# Side-chain requirements at a nanobody interface with a winged helix regulator

The site on this bacterial winged helix family transcriptional regulator posed a mixed chemical problem. Aromatic rings lay among charged side chains on its helices and loops, so a binder had to cover greasy surface while still providing partners for polar groups. All structures and effects on binding described here were predicted computationally, not measured.

Target sequence: MKKIGIVIREIFPGLEIHLKEQTVYKDGIQIPFSHYEFFTLYYVAKHPGWVFTKKQIYEAVWKQPAENCEAVVTNTISHIRKKLDQENPKDGYIKTVVNSGYKFEA

Starting nanobody (VHH): EVQLVESGGGLVQAGGSLRLSCAASGSISNVHLAGWYRQAPGKQRVVVASILSSGTAAYSNSVKGRFTISRDNAKNTVYLQMNSLKPEDTAVYYCWLIFEDYTEYWGQGTQVTVSS

This is the structural model for those sequences.
């Protein structure tokens, strides 16, 4: 018999990420996320401050070898930024590290 | 329910080594992402190592080159080899697993204390 594990929520200033429910709250308001948007956000937020390449994000979230993946990851990140930080998308929770990739900083 | 039991912690002098084990009560072949986090007294938990089902591992900058994560599906176990230990590595270490169905499990933790 397999029991449900403990539900862990990633909580940051202004942002809550609920893995089991696959829901995101920004300032207490639920913001709709697509499947890949949710798991991209979750993956980077699980590792605060870590720099991930686009290939690393693709492999973690799409669960297949990274092939021609850069536009897909870039677009997914862009959508997350617009949903979470409309005024200053690049100065929000997900930071671009020039020539390296992305990192999550709350 | 998958139960995770960490072991291998203890007291060790700076420069020493420990190998942590995270034994799962069931198969880990369907684990997408596994990892270790640590929590020092009064601090937030931080992930120190993670490993994908492909075998690709990632590490925090504070442990790169000193720690190695691995998994053995035949033994349903995830390992963390910790070398060149420093006092700042002192923490409770927890393993966690995320299965392909997005179910996440956490261990109860094992204490690592590094003395100078």
């Amino acid at each position: 018999m397999k029991k449900i594990g403990i539900v862990i929520r990633e909580i940051f200033p202004g942002l809550e990420i609920h893995l089991k429910e696959q829901t995101v709250y920004k300032d207490g308001i639920q913001i709709p996320f697509s499947h890949y948007e949710f798991f991209t956000l979750y993956y980077v937020a699980k590792h605060p401050g870590w720099v991930f390449t686009k290939k690393q994000i693709y492999e973690a979230v799409w669960k297949q070898p990274a092939e021609n993946c850069e536009a897909v990851v870039t677009n997914t990140i862009s959508h997350i930024r617009k949903k979470l930080d409309q005024e200053n998308p690049k100065d929000g929770y997900i930071k671009t590290v020039v020539n390296s990739g992305y990192k999550f900083e709350a | 329910e998958v139960q995770l039991v960490e072991s291998g912690g203890g007291l060790v002098q700076a420069g020493g080594s420990l190998r942590l084990s995270c034994a799962a009560s069931g198969s880990i072949s369907n684990v997408h992402l596994a990892g270790w986090y640590r929590q020092a007294p009064g601090k937030q938990r931080v992930v120190v190592a993670s490993i994908l089902s492909s075998g690709t591992a990632a590490y925090s900058n504070s442990v790169k080159g000193r720690f190695t994560i691995s998994r053995d599906n035949a033994k349903n176990t995830v390992y963390l080899q910790m070398n060149s230990l420093k006092p700042e590595d002192t923490a409770v270490y927890y393993c966690w697993l995320i299965f392909e169905d997005y179910t996440e499990y956490w261990g109860q933790g094992t204490q690592v204390t590094v003395s100078s």

Residues were numbered sequentially along each chain, not by an antibody scheme. Initially, the binder's CDR1 lay against target Tyr43, Ala60 and Lys63, while CDR2 and nearby framework met His47, Trp50 and Ala60. CDR3 covered target Phe39 and Tyr42 and formed salt bridges with Lys46 and Lys63. Every substitution was made in the binder, and each variant was compared with the best design up to that point, termed the parent.

## The Trp50 patch and the Phe39 face

When introduced together, Ala58Met and Tyr59Thr in CDR2 improved predicted binding, and this variant became the parent. Ala58 had reached only target Trp50, whereas the long, flexible methionine also lay against Phe52 and Gln56. Position 59 merely grazed Trp50 with either residue, making methionine the likelier, though unproven, source of the gain.

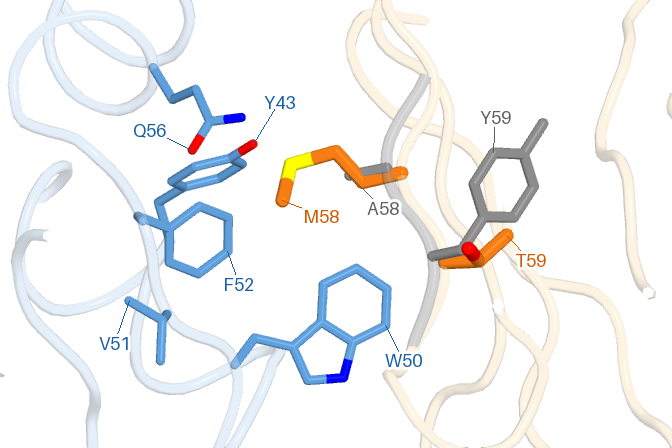
Ala58Met and Tyr59Thr near target Trp50, Phe52 and Gln56, with old side chains gray, new ones orange and target residues blue. In every panel, a dashed line is a polar contact in that particular model; the text follows the consensus of the predictions, so the two can differ.

The affinity of the CDR3 variant Tyr102Phe was estimated to be lower than the parent's, and tyrosine was retained. The ring kept target Phe39 but exchanged Leu19 for His35 and Lys63. No hydrogen bond had been assigned to the deleted hydroxyl, so the contacts did not clearly explain the decline.

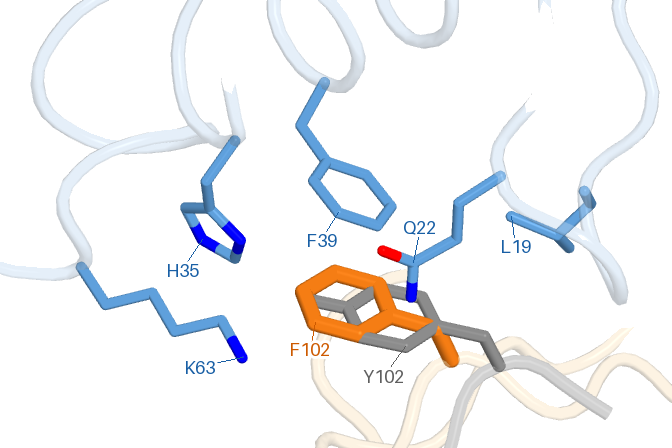
Tyr102Phe with target Leu19, His35, Phe39 and Lys63.

With Tyr102Trp and Thr103Ser introduced, predicted affinity held roughly steady, and the parent stood. The indole likewise kept target Phe39 and traded Leu19 for Lys63, while serine lost threonine's marginal contact with target Lys20. Two neutral changes could not be distinguished from two that cancelled.

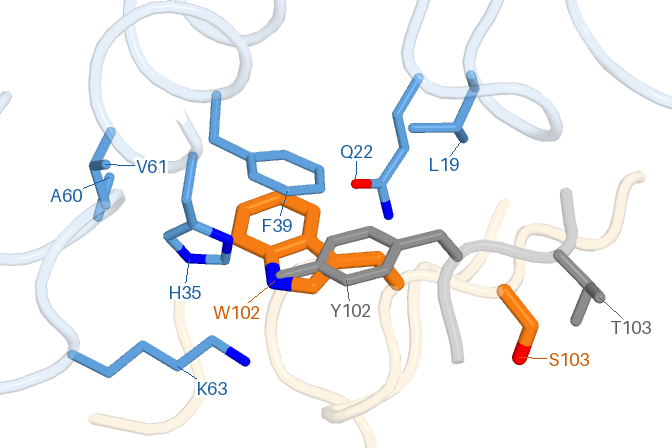
Tyr102Trp and Thr103Ser near target Leu19, Phe39 and Lys63.

Ser54Thr and Met58Ala in CDR2 together impaired modelled binding and were discarded. Position 54 had no stable target contact in either form. Alanine at 58 gave up target Phe52 and Gln56, suggesting again that reach across this patch mattered.

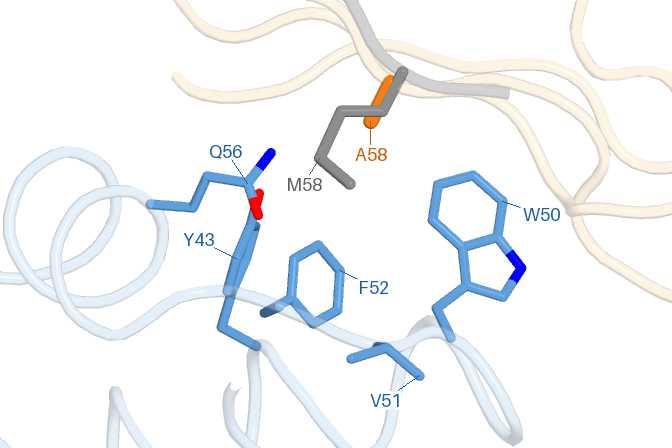
Met58Ala beside target Trp50, Phe52 and Gln56.

The variant combining His32Lys in CDR1 with Tyr102Phe and Glu104Asp in CDR3 had an estimated affinity far below the parent's and was rejected. It could not be placed reliably on the target, leaving its contacts unknown. In the parent, His32 had hydrogen-bonded to the target's Ala60 backbone and rested against Lys63, where another lysine might be repelled. Glu104 had bonded to target Tyr42 and Lys46, which a shorter acid might not reach.

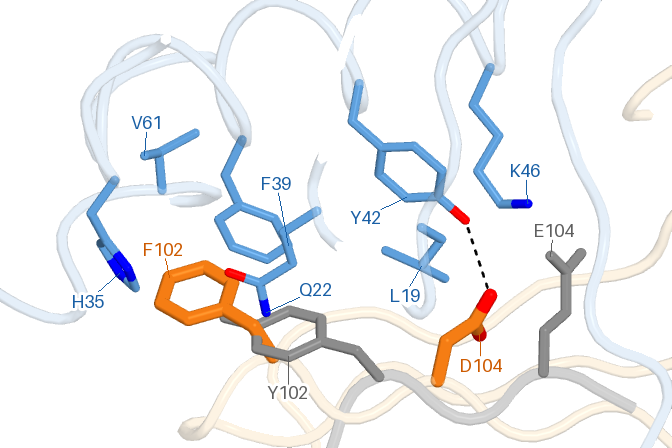
Glu104Asp and Tyr102Phe near target Phe39, Tyr42 and Lys46.

## The helical surface at Glu59 and Ala60 and its neighbors

With Leu52Ile in CDR2 and Ile98Val and Glu100Asp in CDR3, predicted affinity rose, and all three were carried forward. Ile52 added target Glu59 to leucine's contact with Ala60, while the smaller Val98 drew back from Tyr42. Asp100 preserved the salt bridge to target Lys63 and added a backbone hydrogen bond. Elsewhere, binder Tyr37 bonded to the target's Lys46 backbone, and binder Val47 and Trp96 met target His47. The fit appeared to have tightened broadly, with no single substitution demonstrably responsible.

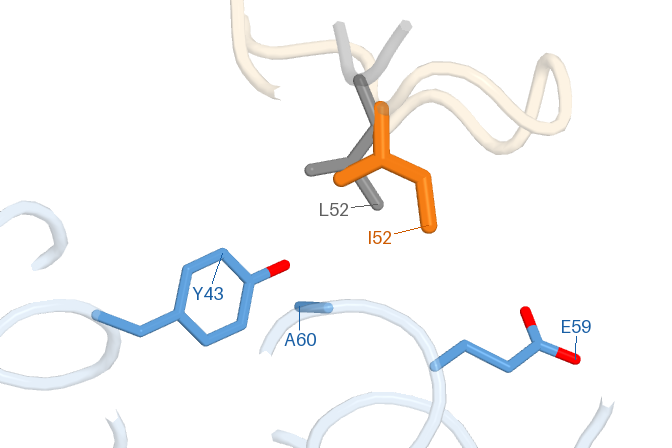
Leu52Ile beside target Tyr43, Glu59 and Ala60.

Introducing Ser50Glu, Ile52Arg and Thr59Arg into CDR2 severely impaired predicted binding, and the parent was kept. No trustworthy binding mode emerged. Ser50 had hydrogen-bonded to target His47 and Ile52 had covered Glu59 and Ala60, so long, charged replacements may have crowded a close-fitting surface.

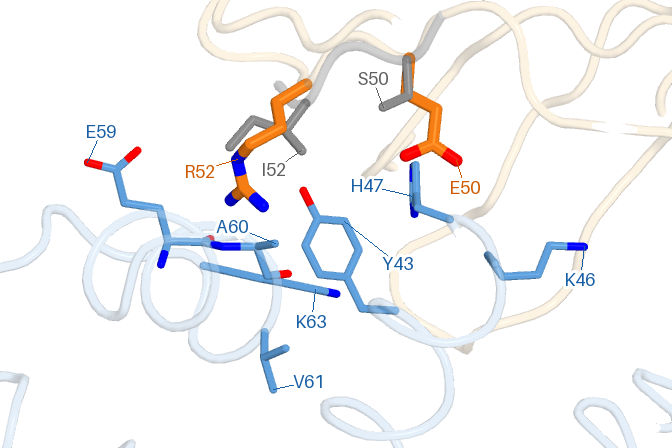
Ile52Arg and Ser50Glu laid onto the parent's pose, near target His47, Glu59 and Ala60.

The Met58Ile variant's affinity was estimated to be much lower than the parent's, so methionine stayed. Isoleucine still touched target Trp50 and Phe52 but missed Gln56. Binder Trp96 also lost target His47, although binder Glu1 gained a salt bridge to target Lys3. Hydrophobicity alone was apparently insufficient, and methionine's longer, unbranched shape probably mattered.

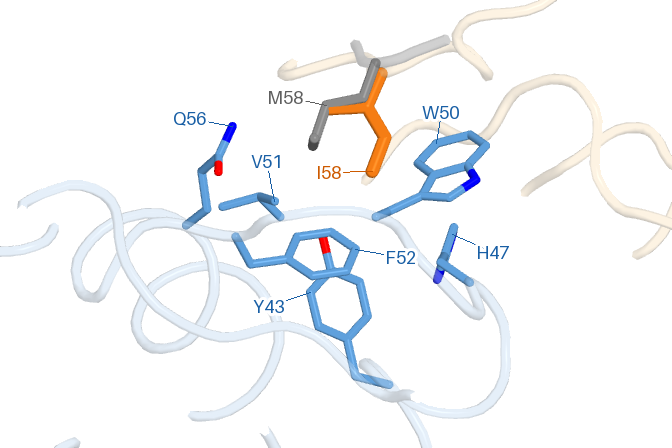
Met58Ile beside target Trp50, Phe52 and Gln56.

## Lys46 and the surface around Tyr43

With Glu104Asp alone, computed affinity fell, and glutamate was retained. Aspartate remained against target Leu19 but lost the salt bridge to Lys46. Since the charge was unchanged, the likely cause was a side chain one methylene too short.

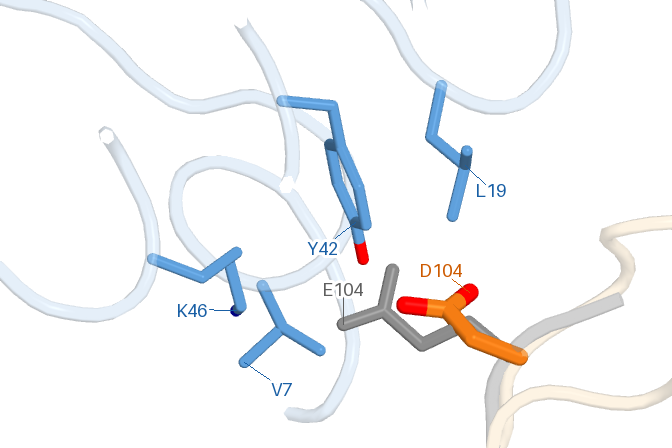
Glu104Asp with target Leu19, Tyr42 and Lys46.

Leu33Gln in CDR1, paired with Thr59Lys, greatly weakened predicted binding and was not adopted. Glutamine still lay on target Tyr43, but a polar amide plausibly suited that ring less well than leucine had. Lysine, like threonine, only brushed target Trp50. The binder also lost Tyr37's bond to target Lys46 and Trp96's contact with target His47.

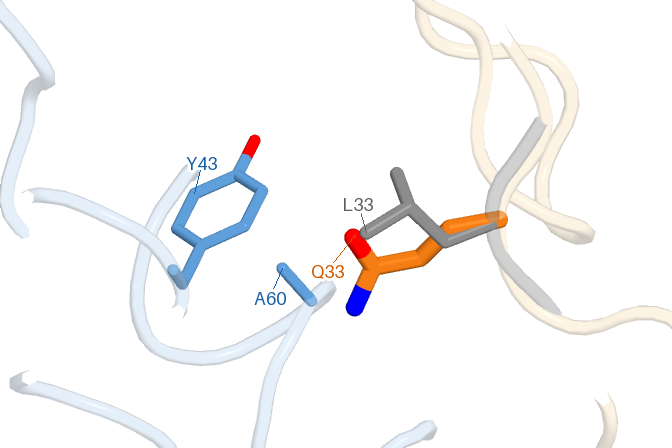
Leu33Gln beside target Tyr43 and Ala60.

The estimated affinity of the His32Gln, Ile52His and Thr59Val variant was far lower than that of the parent, which remained in place. Its position on the target was too uncertain to interpret. His32 and Ile52 had both rested on target Ala60, so replacing them together may have undermined that region, whereas Thr59 had contributed little direct contact.

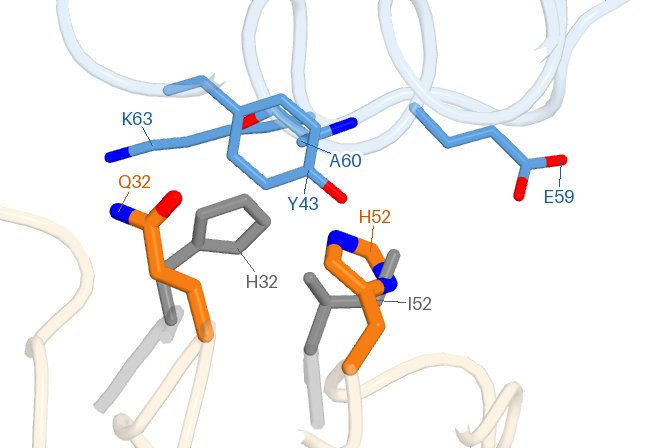
Ile52His and His32Gln near target Glu59, Ala60 and Lys63.

## The CDR2 flank and the CDR3 loop

With Thr59Tyr restoring the original residue, predicted affinity rose, giving a new parent. Tyrosine itself scarcely touched target Trp50, but binder Ser50 now lay against that ring, and binder Trp96 and Val98 against target Tyr42. The benefit therefore seemed indirect, perhaps through the seating of neighboring residues. It also pointed to Met58 as the useful half of the first variant.

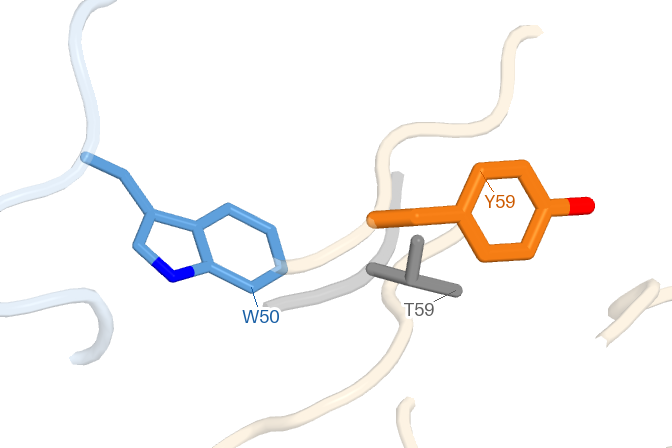
Thr59Tyr beside target Trp50.

Introduced alone into this parent, Tyr102Trp improved modelled binding and was kept. Tyrosine had by then been touching target His35, Phe39 and Lys63. The larger indole left His35 but added Tyr42 and Val61, apparently outweighing the loss of binder Val98's contact with Tyr42 and Asp100's salt bridge. The earlier tryptophan variant had not reached Tyr42 or Val61, a difference that could reflect either its Thr103Ser or its different parent.

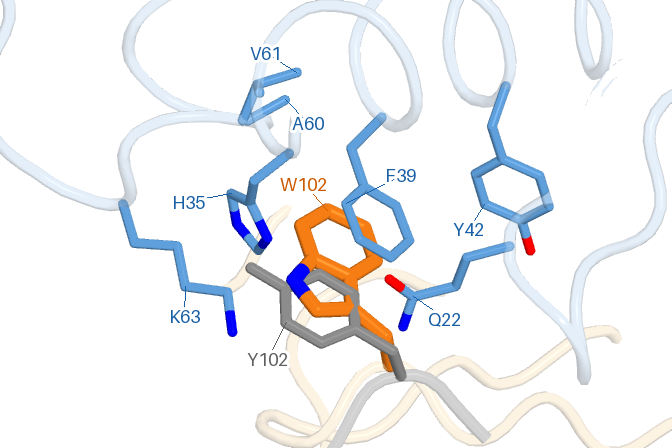
Tyr102Trp with target Phe39, Tyr42, Val61 and Lys63.

The Ile52Arg, Tyr59Phe and Glu104Trp variant was estimated to bind far more weakly than the parent and was set aside, having yielded no dependable arrangement of the complex. Tryptophan at 104 would remove a like-charge approach to target Glu10, but also the carboxylate that bonded to Tyr42 and Lys46. Its effect could not be separated from those of the CDR2 substitutions.

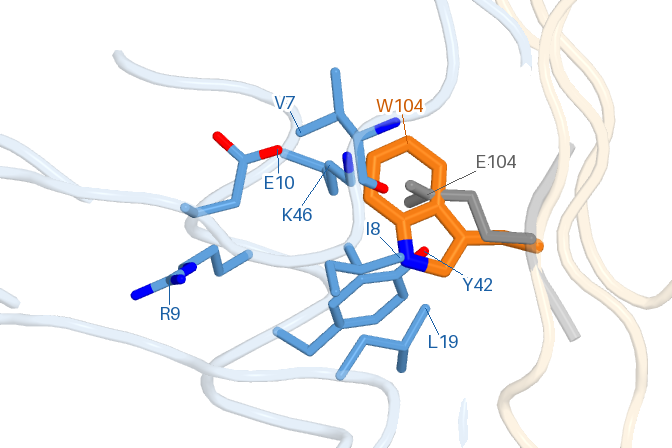
Glu104Trp laid onto the parent's pose, near target Glu10, Tyr42 and Lys46.

With Ile52Tyr, Trp96Asp and Asp100Glu introduced, predicted affinity fell sharply, and the parent was unchanged. Tyr52 left target Glu59 and Ala60 for Tyr43, and binder Met58 lost target Gln56. In CDR3, Asp96 formed a salt bridge with target Lys46 but surrendered tryptophan's packing against Tyr42, Lys46 and His47, while Glu100 kept the backbone bond to Lys63. The new ion pair apparently could not repay the lost packing.

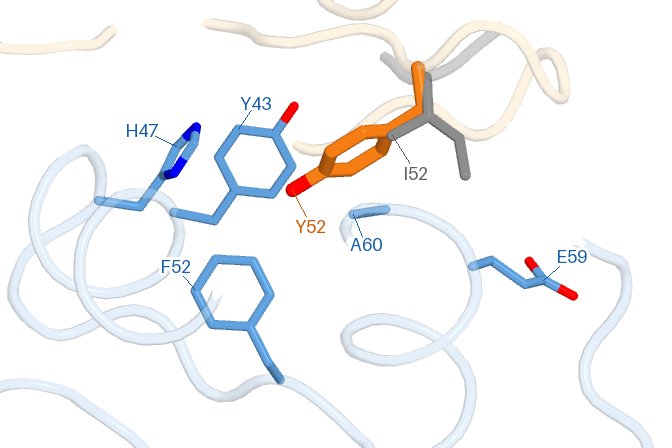
Ile52Tyr near target Tyr43, Glu59 and Ala60.

Ile52Arg combined with Asp101Pro in CDR3 strongly impaired predicted binding, gave no credible placement and was rejected. Asp101 had only skimmed target Lys63, although proline could have distorted the loop. Every variant containing Arg52 had fared similarly, casting suspicion on arginine despite the nearby target Glu59, but it was never tested alone.

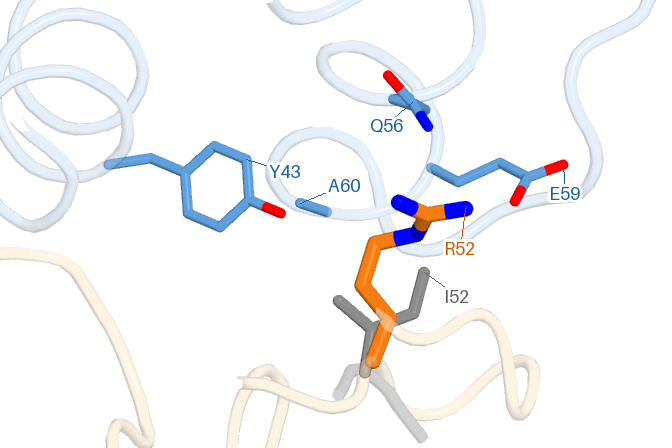
Ile52Arg laid onto the parent's pose, near target Glu59 and Ala60.

## What the site asked of a binder

The best design carried Leu52Ile, Ala58Met, Ile98Val, Glu100Asp and Tyr102Trp. It was predicted to bind far better than the starting nanobody, through a confidently modelled interface.

Best design: EVQLVESGGGLVQAGGSLRLSCAASGSISNVHLAGWYRQAPGKQRVVVASIISSGTAMYSNSVKGRFTISRDNAKNTVYLQMNSLKPEDTAVYYCWLVFDDWTEYWGQGTQVTVSS

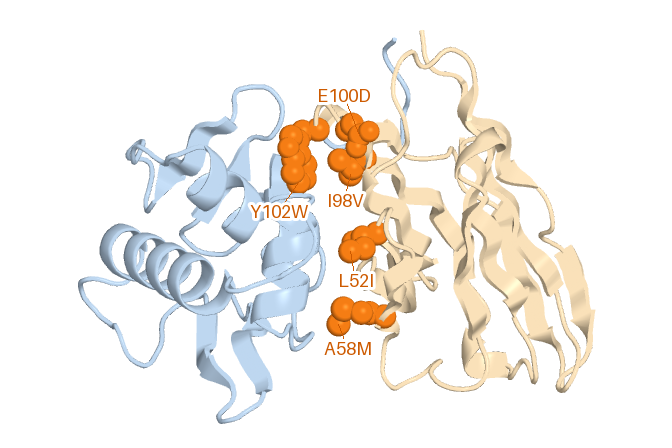
The whole complex, with the target pale blue, the binder pale orange and side chains differing from the start as orange spheres.

Single substitutions gave the clearest guidance. The predictions favored a long, unbranched methionine at binder position 58 across target Trp50, Phe52 and Gln56, and tryptophan at 102 against Phe39, Tyr42, Val61 and Lys63. They also favored glutamate at 104, long enough to reach target Lys46, and tyrosine over threonine at 59.

Combined substitutions suggested, less firmly, keeping a compact aliphatic residue at binder position 52 on target Ala60, leucine at 33 on Tyr43, and tryptophan at 96 over Tyr42, Lys46 and His47. Binder His32, Ser50 and Asp100 supplied hydrogen bonds to target Ala60, His47 and Lys63, respectively. The predictions disfavored shortening the side chains at 58 or 104, and variants that placed charged, polar or aromatic residues at 52 or exchanged the packing at 33 or 96 for polar groups.